# Design review: an antibody Fv against a bacterial ABM domain-containing protein

Target, a bacterial ABM domain-containing protein: MSQFAIFVTIKLKPGNTDAFRALILENAEAAIRDEEVCQQFQVLNDESDPDTFFFYEVYTDAAGLDKHRETPHYQKYIAASDAMIADRNIQRCTLDAVNLKG

Starting Fv: VH: QVQLVQSGAEVKKPGASVKVSCKASGYTFTLALIHWVRQAPGQGLEWMGYILTAVGVTKYHQNFKDRVTMTRDTSISTAYMELSRLRSDDTAVYYCARQDLSPDSNFALDYWGQGTTVTVSS VL: DIVMSQSPSSLSASVGDRVTITCKSSQSLYYSLDKENYLAWYQQKPGKSPKLLIYWASDLESGVPDRFSGSGSGTDFTLTISSLQPEDFATYYCQQVYNNFTFGQGTKLEIK

Predicted complex (target, then binder):
């Protein structure tokens, strides 16, 4: 069946870019390394606004995201980063295609 | 109760290094930034940088970037600041201070260590 | 760096006086997404660590007497002590917490 994806937009409070980047990069690396259900975790930073981040996350199904949110690395990330975030938006998506260069 | 306890006074010669410790208690150590701030005799407060204790990432003020290293050991809830190639104008009281990252945090430095006097003299 | 300028650098006052200390930043400390001003005020007595008084420009830290108040927005901020007490004679610092966490140069409040 089609995989499940989310697209996350994070807008940070001032002065938190470097700290937040370190937190999310650790979470993303751990998700790929340790979670069978996490297929992709791309972290992007807006070139024109360093306080804006985007995540593109792919899971085997929507239950995979729920499992991700129960992990120690997610809980560490959210506990330390939640105070840094001014606005968060999450778009839930069905993954229609994957196009990777071989 | 939140407490930051720093290591004792240091006397150093120019060119040496100093490493100051800051042991935290009374809160979740990984839910904070630990800042380092110094104060030369008769002078104001000078921000040196911080460490995010959860992952160990640092941000240094440009004036210290080439000489300061901030680290932490989460197993003993302790942050460290090392300043190398000491000069006489590095004589100061060095403070650690907490920026809380838990819910309802205010981004200010709410708890401070007692300070560590570092004297640099030939 | 955001430059923080305090005024005056020192002042003398009597117990019971109302005093004001100003702090000006070289750029706005107001953030539109959370509508907060990223400024803090600290008190420091000789030989002691700084103590947080005010955060987000106007919010009083727990345990701080309500004779202390903060006001202002953007680039211009004021710390007010409505009726000085003997324990209020100290040096006061503003700090921007927007970027690189710089302090003002301090204002020494002395007994007249």
């Amino acid at each position: 069946m089609s995989q499940f994806a989310i697209f996350v937009t994070i807008k940070l409070k001032p002065g938190n870019t470097d700290a937040f980047r370190a937190l999310i990069l650790e979470n993303a690396e751990a998700a790929i390394r340790d979670e069978e259900v996490c297929q992709q975790f791309q972290v992007l930073n807006d070139e024109s606004d360093p306080d804006t981040f985007f995540f593109y996350e792919v899971y085997t199904d929507a239950a995979g995201l729920d499992k991700h949110r129960e992990t120690p690395h997610y809980q560490k990330y959210i506990a330390a980063s939640d105070a840094m975030i001014a606005d968060r938006n999450i778009q839930r998506c069905t993954l229609d295609a994957v196009n990777l260069k071989g | 109760q939140v407490q930051l306890v720093q290591s004792g006074a240091e006397v150093k010669k120019p060119g040496a290094s100093v490493k100051v410790s800051c042991k935290a208690s009374g809160y979740t150590f990984t839910l904070a930034l630990i800042h380092w701030v110094r104060q030369a005799p008769g002078q104001g407060l000078e921000w040196m940088g911080y460490i995010l204790t959860a992952v160990g990432v640092t941000k240094y003020h440009q004036n210290f970037k080439d000489r300061v290293t901030m680290t932490r050991d989460t197993s003993i809830s302790t942050a460290y600041m090392e300043l190398s190639r000491l000069r006489s104008d590095d004589t100061a009281v060095y403070y650690c201070a907490r920026q809380d990252l838990s819910p309802d945090s205010n981004f200010a430095l709410d708890y401070w260590g007692q300070g560590t006097t570092v004297t640099v003299s030939s | 760096d955001i430059v923080m300028s305090q005024s005056p650098s020192s002042l003398s006052a009597s117990v019971g006086d109302r005093v004001t200390i100003t702090c000006k930043s070289s750029q706005s400390l107001y953030y539109s997404l959370d509508k907060e001003n990223y400024l803090a005020w600290y008190q420091q007595k000789p030989g002691k660590s700084p103590k947080l008084l005010i955060y987000w420009a106007s919010d009083l830290e727990s345990g701080v007497p309500d004779r202390f108040s903060g006001s202002g927005s953007g680039t211009d901020f004021t710390l007010t002590i409505s009726s000085l007490q003997p324990e209020d004679f100290a040096t006061y610092y503003c700090q921007q917490v927007y970027n690189n966490f710089t302090f003002g140069q301090g204002t020494k409040l002395e007994i007249k």

The site comprised a target loop, Lys13 to Gly15, helical stretches around Ala19 and Ala80, and adjoining strand residues. In the starting design, VL gathered around Pro14 in the loop, while VH covered the helices, where alanines, Leu23 and Met84 offered a largely nonpolar surface.

Binder residues are marked VH or VL, and unmarked residues belong to the target. Numbering is sequential along each chain and follows no antibody scheme. All structures and outcomes described here were predicted by a model, and none was measured experimentally.

## 1. VL Y38L

The CDR-L1 mutation VL Y38L was predicted to diminish binding sharply relative to the starting design. The tyrosine had rested against Pro14, and with leucine the complex could not be placed reliably. Aromatic faces pair well with proline rings, so a shorter, branched side chain may have been a poor substitute.

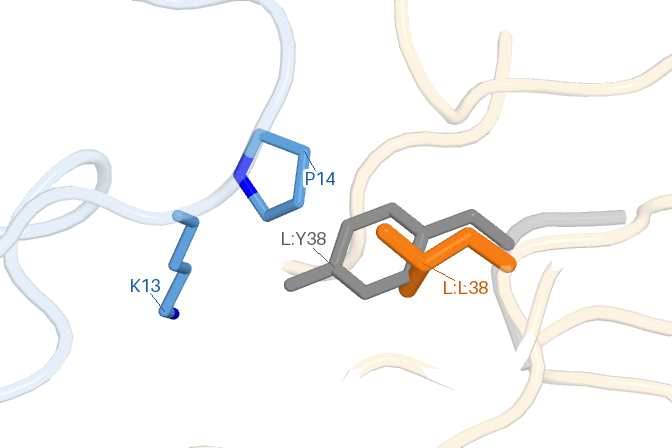
VL Y38L, with the old side chain in gray, the new one in orange, and target Lys13 and Pro14 in blue. Here and below, any dashes link polar atoms that lie close in one sampled model; only those that persist from model to model count as bonds in the text.

## 2. VH L52W + VL D34Q

This candidate, VH L52W + VL D34Q, came out far behind in the prediction. VH Leu52 in CDR-H2 had lain against Ala19 and Leu23, while VL Asp34 in CDR-L1 only grazed Lys13. No dependable arrangement emerged afterward. Tryptophan may have crowded the helix, but neither mutation was tested alone.

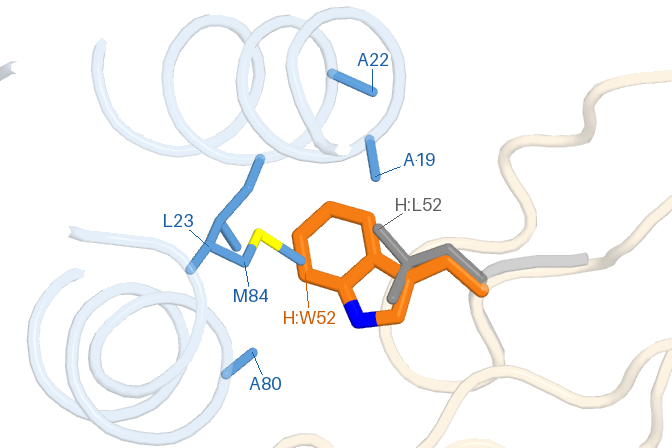
VH L52W with target Ala19, Ala22, Leu23, Ala80 and Met84.

## 3. VH V57F

With VH V57F in CDR-H2, the modelled interaction got stronger. Valine had reached only Ala22, whereas phenylalanine also covered Asp18 and Ala19. Small alanine side chains leave a helix surface open, and the phenyl ring probably had a suitable size and shape to lie across it. This candidate became the incumbent.

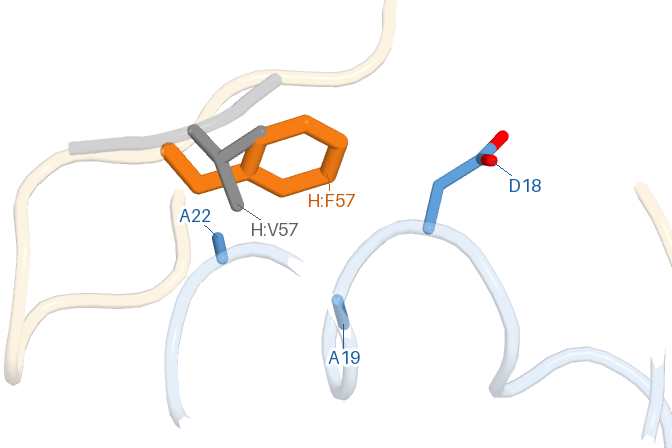
VH V57F with target Asp18, Ala19 and Ala22.

## 4. VH F107M

In CDR-H3, VH F107M was predicted to be harmless but brought no advantage. The phenylalanine had pressed against Lys13, Asn16 and Ala83, while methionine only brushed Pro14 and Asn16. Elsewhere, VH Leu52 picked up a nonpolar contact with Met84, which may have offset the loss. The incumbent kept VH Phe107.

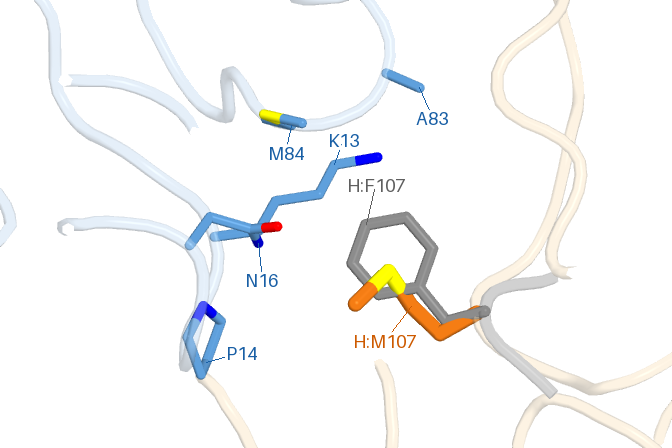
VH F107M with target Lys13, Pro14, Asn16, Ala83 and Met84.

## 5. VH L52W + VH L101V

The predicted effect of VH L52W + VH L101V was strongly negative. In the incumbent, VH Leu52 met Ala19 and Leu23, and VH Leu101 in CDR-H3 met Met84. The candidate had no trustworthy binding geometry. A repeat setback with tryptophan cast suspicion on its bulk, although the shorter valine could also have fallen short of Met84.

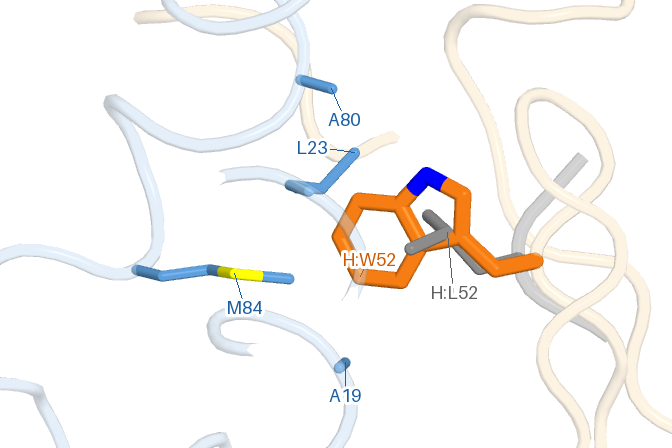
VH L52W with target Ala19, Leu23, Ala80 and Met84.

## 6. VH L31F + VL Y38M

The pair VH L31F + VL Y38M was predicted to be very harmful. VH Leu31 in CDR-H1 had touched Ala79, and VL Tyr38 had supported Pro14, but the new complex was too uncertain to read. Added bulk at the helix, loss of the ring beside the proline, or both could have been responsible.

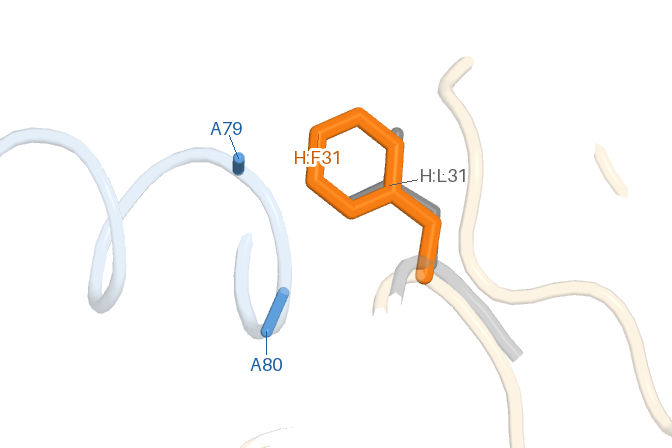
VH L31F with target Ala79 and Ala80.

## 7. VL Y38F

VL Y38F, which removed only a hydroxyl group, came out behind in the prediction. The ring kept Pro14 and added Lys13, and VL Asp34 formed a salt bridge with that lysine. Meanwhile, VL Tyr98 lost its backbone hydrogen bond to Gly15. The hydroxyl may have helped position VL against the loop, though the contacts showed no direct role for it.

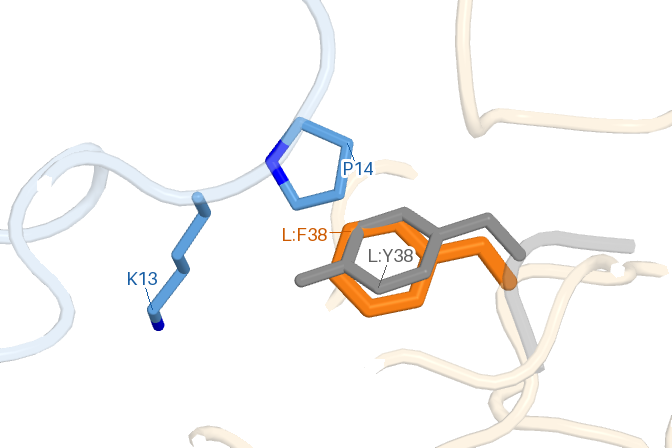
VL Y38F with target Lys13 and Pro14.

## 8. VH L52T + VH F57N

The modelled interaction got much weaker with VH L52T + VH F57N. Together, the old CDR-H2 side chains had covered Asp18, Ala19, Ala22 and Leu23, and without them the Fv found no convincing placement. Smaller, more polar residues were probably ill suited to this mostly hydrophobic helix face, but their separate effects remained unknown.

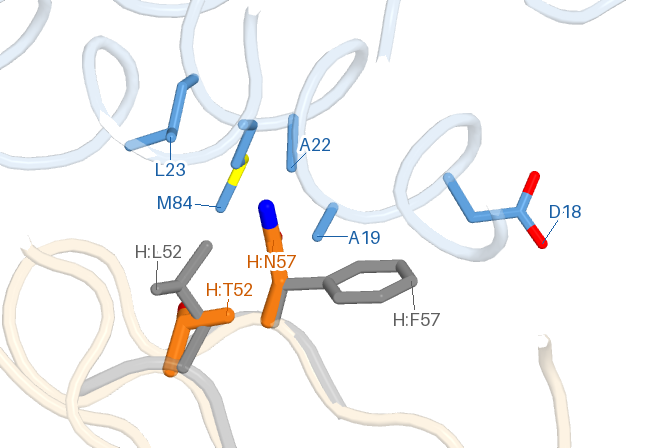
VH L52T + VH F57N, laid onto the earlier design's pose, with target Asp18, Ala19, Ala22, Leu23 and Met84.

## 9. VH L31W + VL D34Y

Introducing large aromatics through VH L31W + VL D34Y was predicted to diminish binding greatly. VH Leu31 had sat against Ala79, and VL Asp34 had made only glancing contact with Lys13. The new contacts could not be assigned with confidence. Either position may have lacked room for its ring.

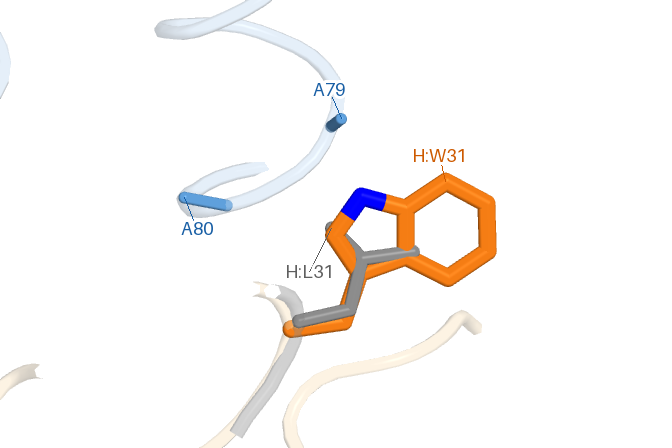
VH L31W with target Ala79 and Ala80.

## 10. VH V55P + VL Y98N

For VH V55P + VL Y98N, in CDR-H2 and CDR-L3, the predicted effect was negative. VH Val55 had contacted Leu23 and Glu26, and proline retained only Glu26. VL Tyr98 had leaned on Pro14 and made a backbone hydrogen bond to Gly15, whereas asparagine merely skimmed Gly15.

VH Ala54 also lost its backbone hydrogen bond to Lys76, and VH Phe107 left Ala83. In exchange, VH Lys59 formed a salt bridge with Asp18, VH Leu31 reached Ala80, and VL Tyr38 reached Lys13. These gains apparently did not repay the lost packing and hydrogen bonds, though neither mutation could be blamed individually.

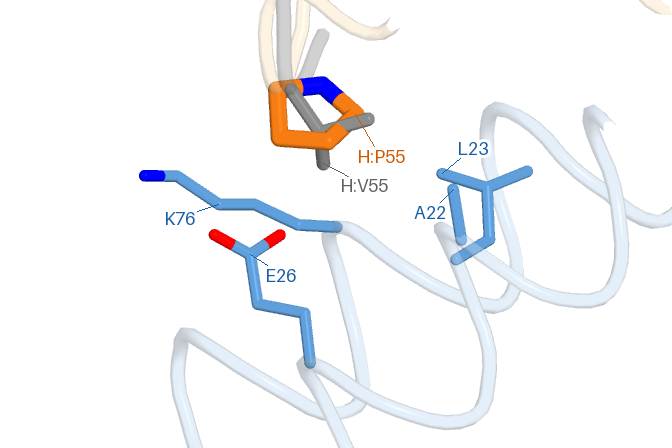
VH V55P with target Ala22, Leu23, Glu26 and Lys76.

## 11. VH L31P + VH S102G

Together, VH L31P + VH S102G were predicted to boost binding. In CDR-H1, proline contacted Ala79 and Ala80 where leucine had met only Ala79. In CDR-H3, glycine remained at the fringe of Ala83, as serine had been. The improvement came even though VH Phe107 lost Ala83 and VL Tyr98 lost its hydrogen bond to Gly15.

A compact proline may have suited the alanine patch, or glycine may have relaxed its loop, and the credit could not be divided. Both joined VH V57F in the incumbent.

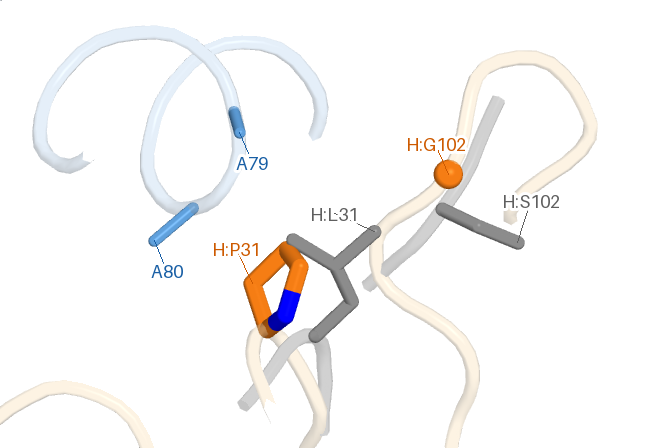
VH L31P + VH S102G with target Ala79 and Ala80.

## 12. VL Y38W

Enlarging the ring with VL Y38W was predicted to be very harmful. Tryptophan kept the tyrosine's contact with Pro14 and added Lys13, while VH Phe107 lost Asn16. These modest shifts did not explain so large a drop. Taken with the leucine and phenylalanine results, it suggested that the position depended on tyrosine's particular shape and polarity.

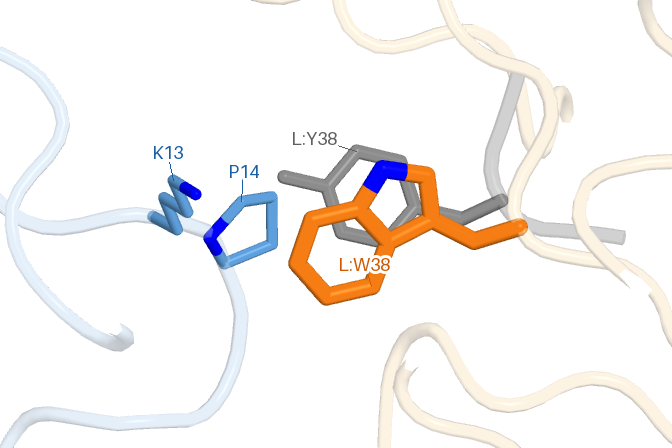
VL Y38W with target Lys13 and Pro14.

## 13. VH F57W

The candidate carrying VH F57W came out far behind the incumbent in the prediction. Tryptophan covered Asp18, Ala19 and Ala22 just as phenylalanine had, and VH Phe107 regained Ala83, so the contacts left the outcome unexplained. The larger indole may have been harder to accommodate between CDR-H2 and the helix.

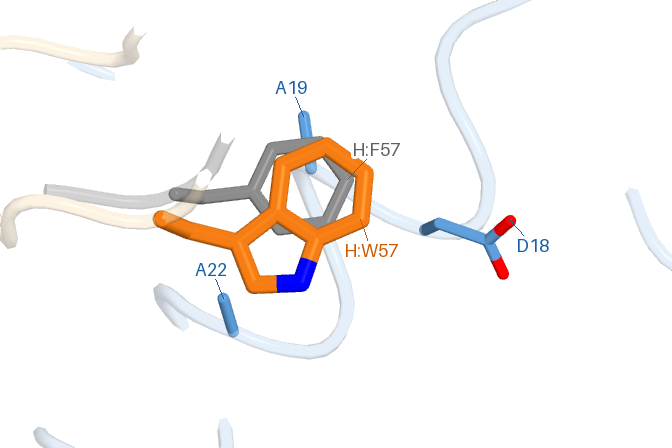
VH F57W with target Asp18, Ala19 and Ala22.

## 14. VH Y50H

With VH Y50H in CDR-H2, the modelled interaction got far weaker. Tyrosine had only lightly touched Gly15 and Ala19, and histidine made no consistent contact with the target. So little direct contact was lost that an indirect role seemed plausible, with the larger ring perhaps bracing neighbouring binder side chains.

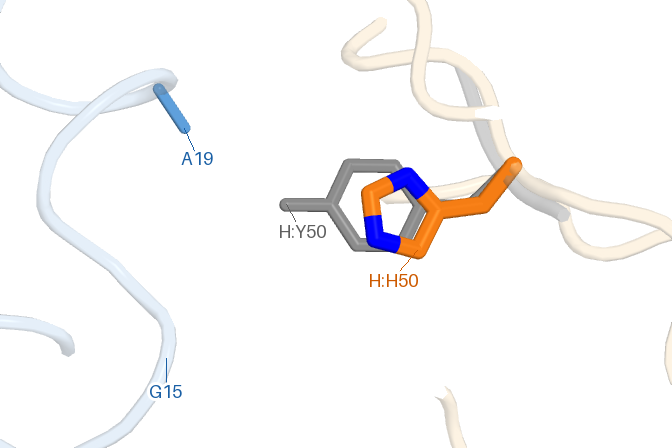
VH Y50H with target Gly15 and Ala19.

## 15. VH L33F

The CDR-H1 mutation VH L33F was predicted to be helpful. Leucine had made no lasting contact with the target, but phenylalanine reached Ala19 and Met84, and VH Phe107 recovered Ala83. The longer aromatic side chain probably filled a nonpolar gap where the helical stretches lay side by side. The mutation was kept.

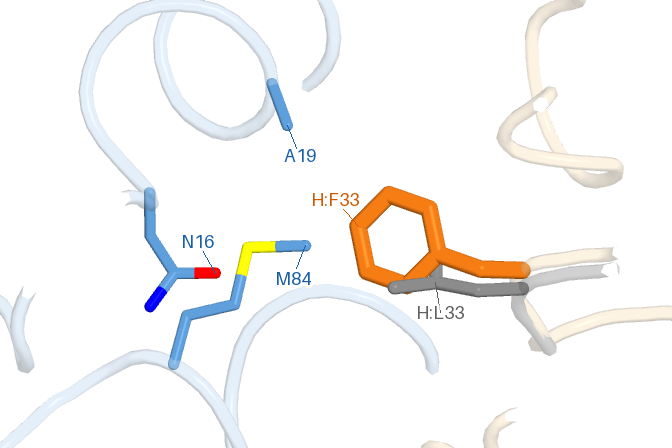
VH L33F with target Asn16, Ala19 and Met84.

## The resulting design

The best design overall was candidate 15, carrying VH L31P + VH L33F + VH V57F + VH S102G with VL unchanged. It came out far ahead of the starting design in the prediction, and its interface was modelled with confidence.

Final Fv: VH: QVQLVQSGAEVKKPGASVKVSCKASGYTFTPAFIHWVRQAPGQGLEWMGYILTAVGFTKYHQNFKDRVTMTRDTSISTAYMELSRLRSDDTAVYYCARQDLGPDSNFALDYWGQGTTVTVSS VL: DIVMSQSPSSLSASVGDRVTITCKSSQSLYYSLDKENYLAWYQQKPGKSPKLLIYWASDLESGVPDRFSGSGSGTDFTLTISSLQPEDFATYYCQQVYNNFTFGQGTKLEIK

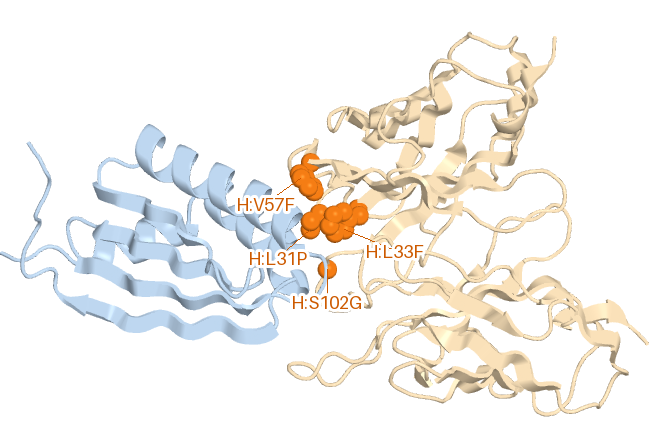
The whole final complex, with the target in pale blue, the binder in pale orange, and side chains that differ from the start as orange spheres.

## What this target wants from a binder

On the helices, the predictions favored closely fitted nonpolar side chains. VH Phe57 covered Asp18, Ala19 and Ala22, while VH Phe33 spanned Ala19 and Met84. VH Leu52, VH Val55 and VH Leu101 supplied aliphatic packing around Leu23 and Met84, and the VH Ala54 backbone hydrogen-bonded to Lys76. Compact VH Pro31, over Ala79 and Ala80, was favored in combination with VH Gly102.

At the loop, the preferred design surrounded Pro14 with VL Tyr31, VL Tyr38 and VL Tyr98. VL Tyr31 also hydrogen-bonded to the Leu12 backbone, and VL Leu33 lay against Lys11 and Ala86, though neither was varied. VH Phe107 linked the loop to the helices but tolerated methionine.

The predictions favored keeping tyrosine at VL 38 and VH 50, and avoiding tryptophan at VH 57. On the less certain evidence of paired mutations, they also disfavored large aromatics at VH 31 and VH 52, and small polar residues at VH 52 and VH 57. Fit appeared to matter more than bulk, and neither candidate that gained a salt bridge came out ahead.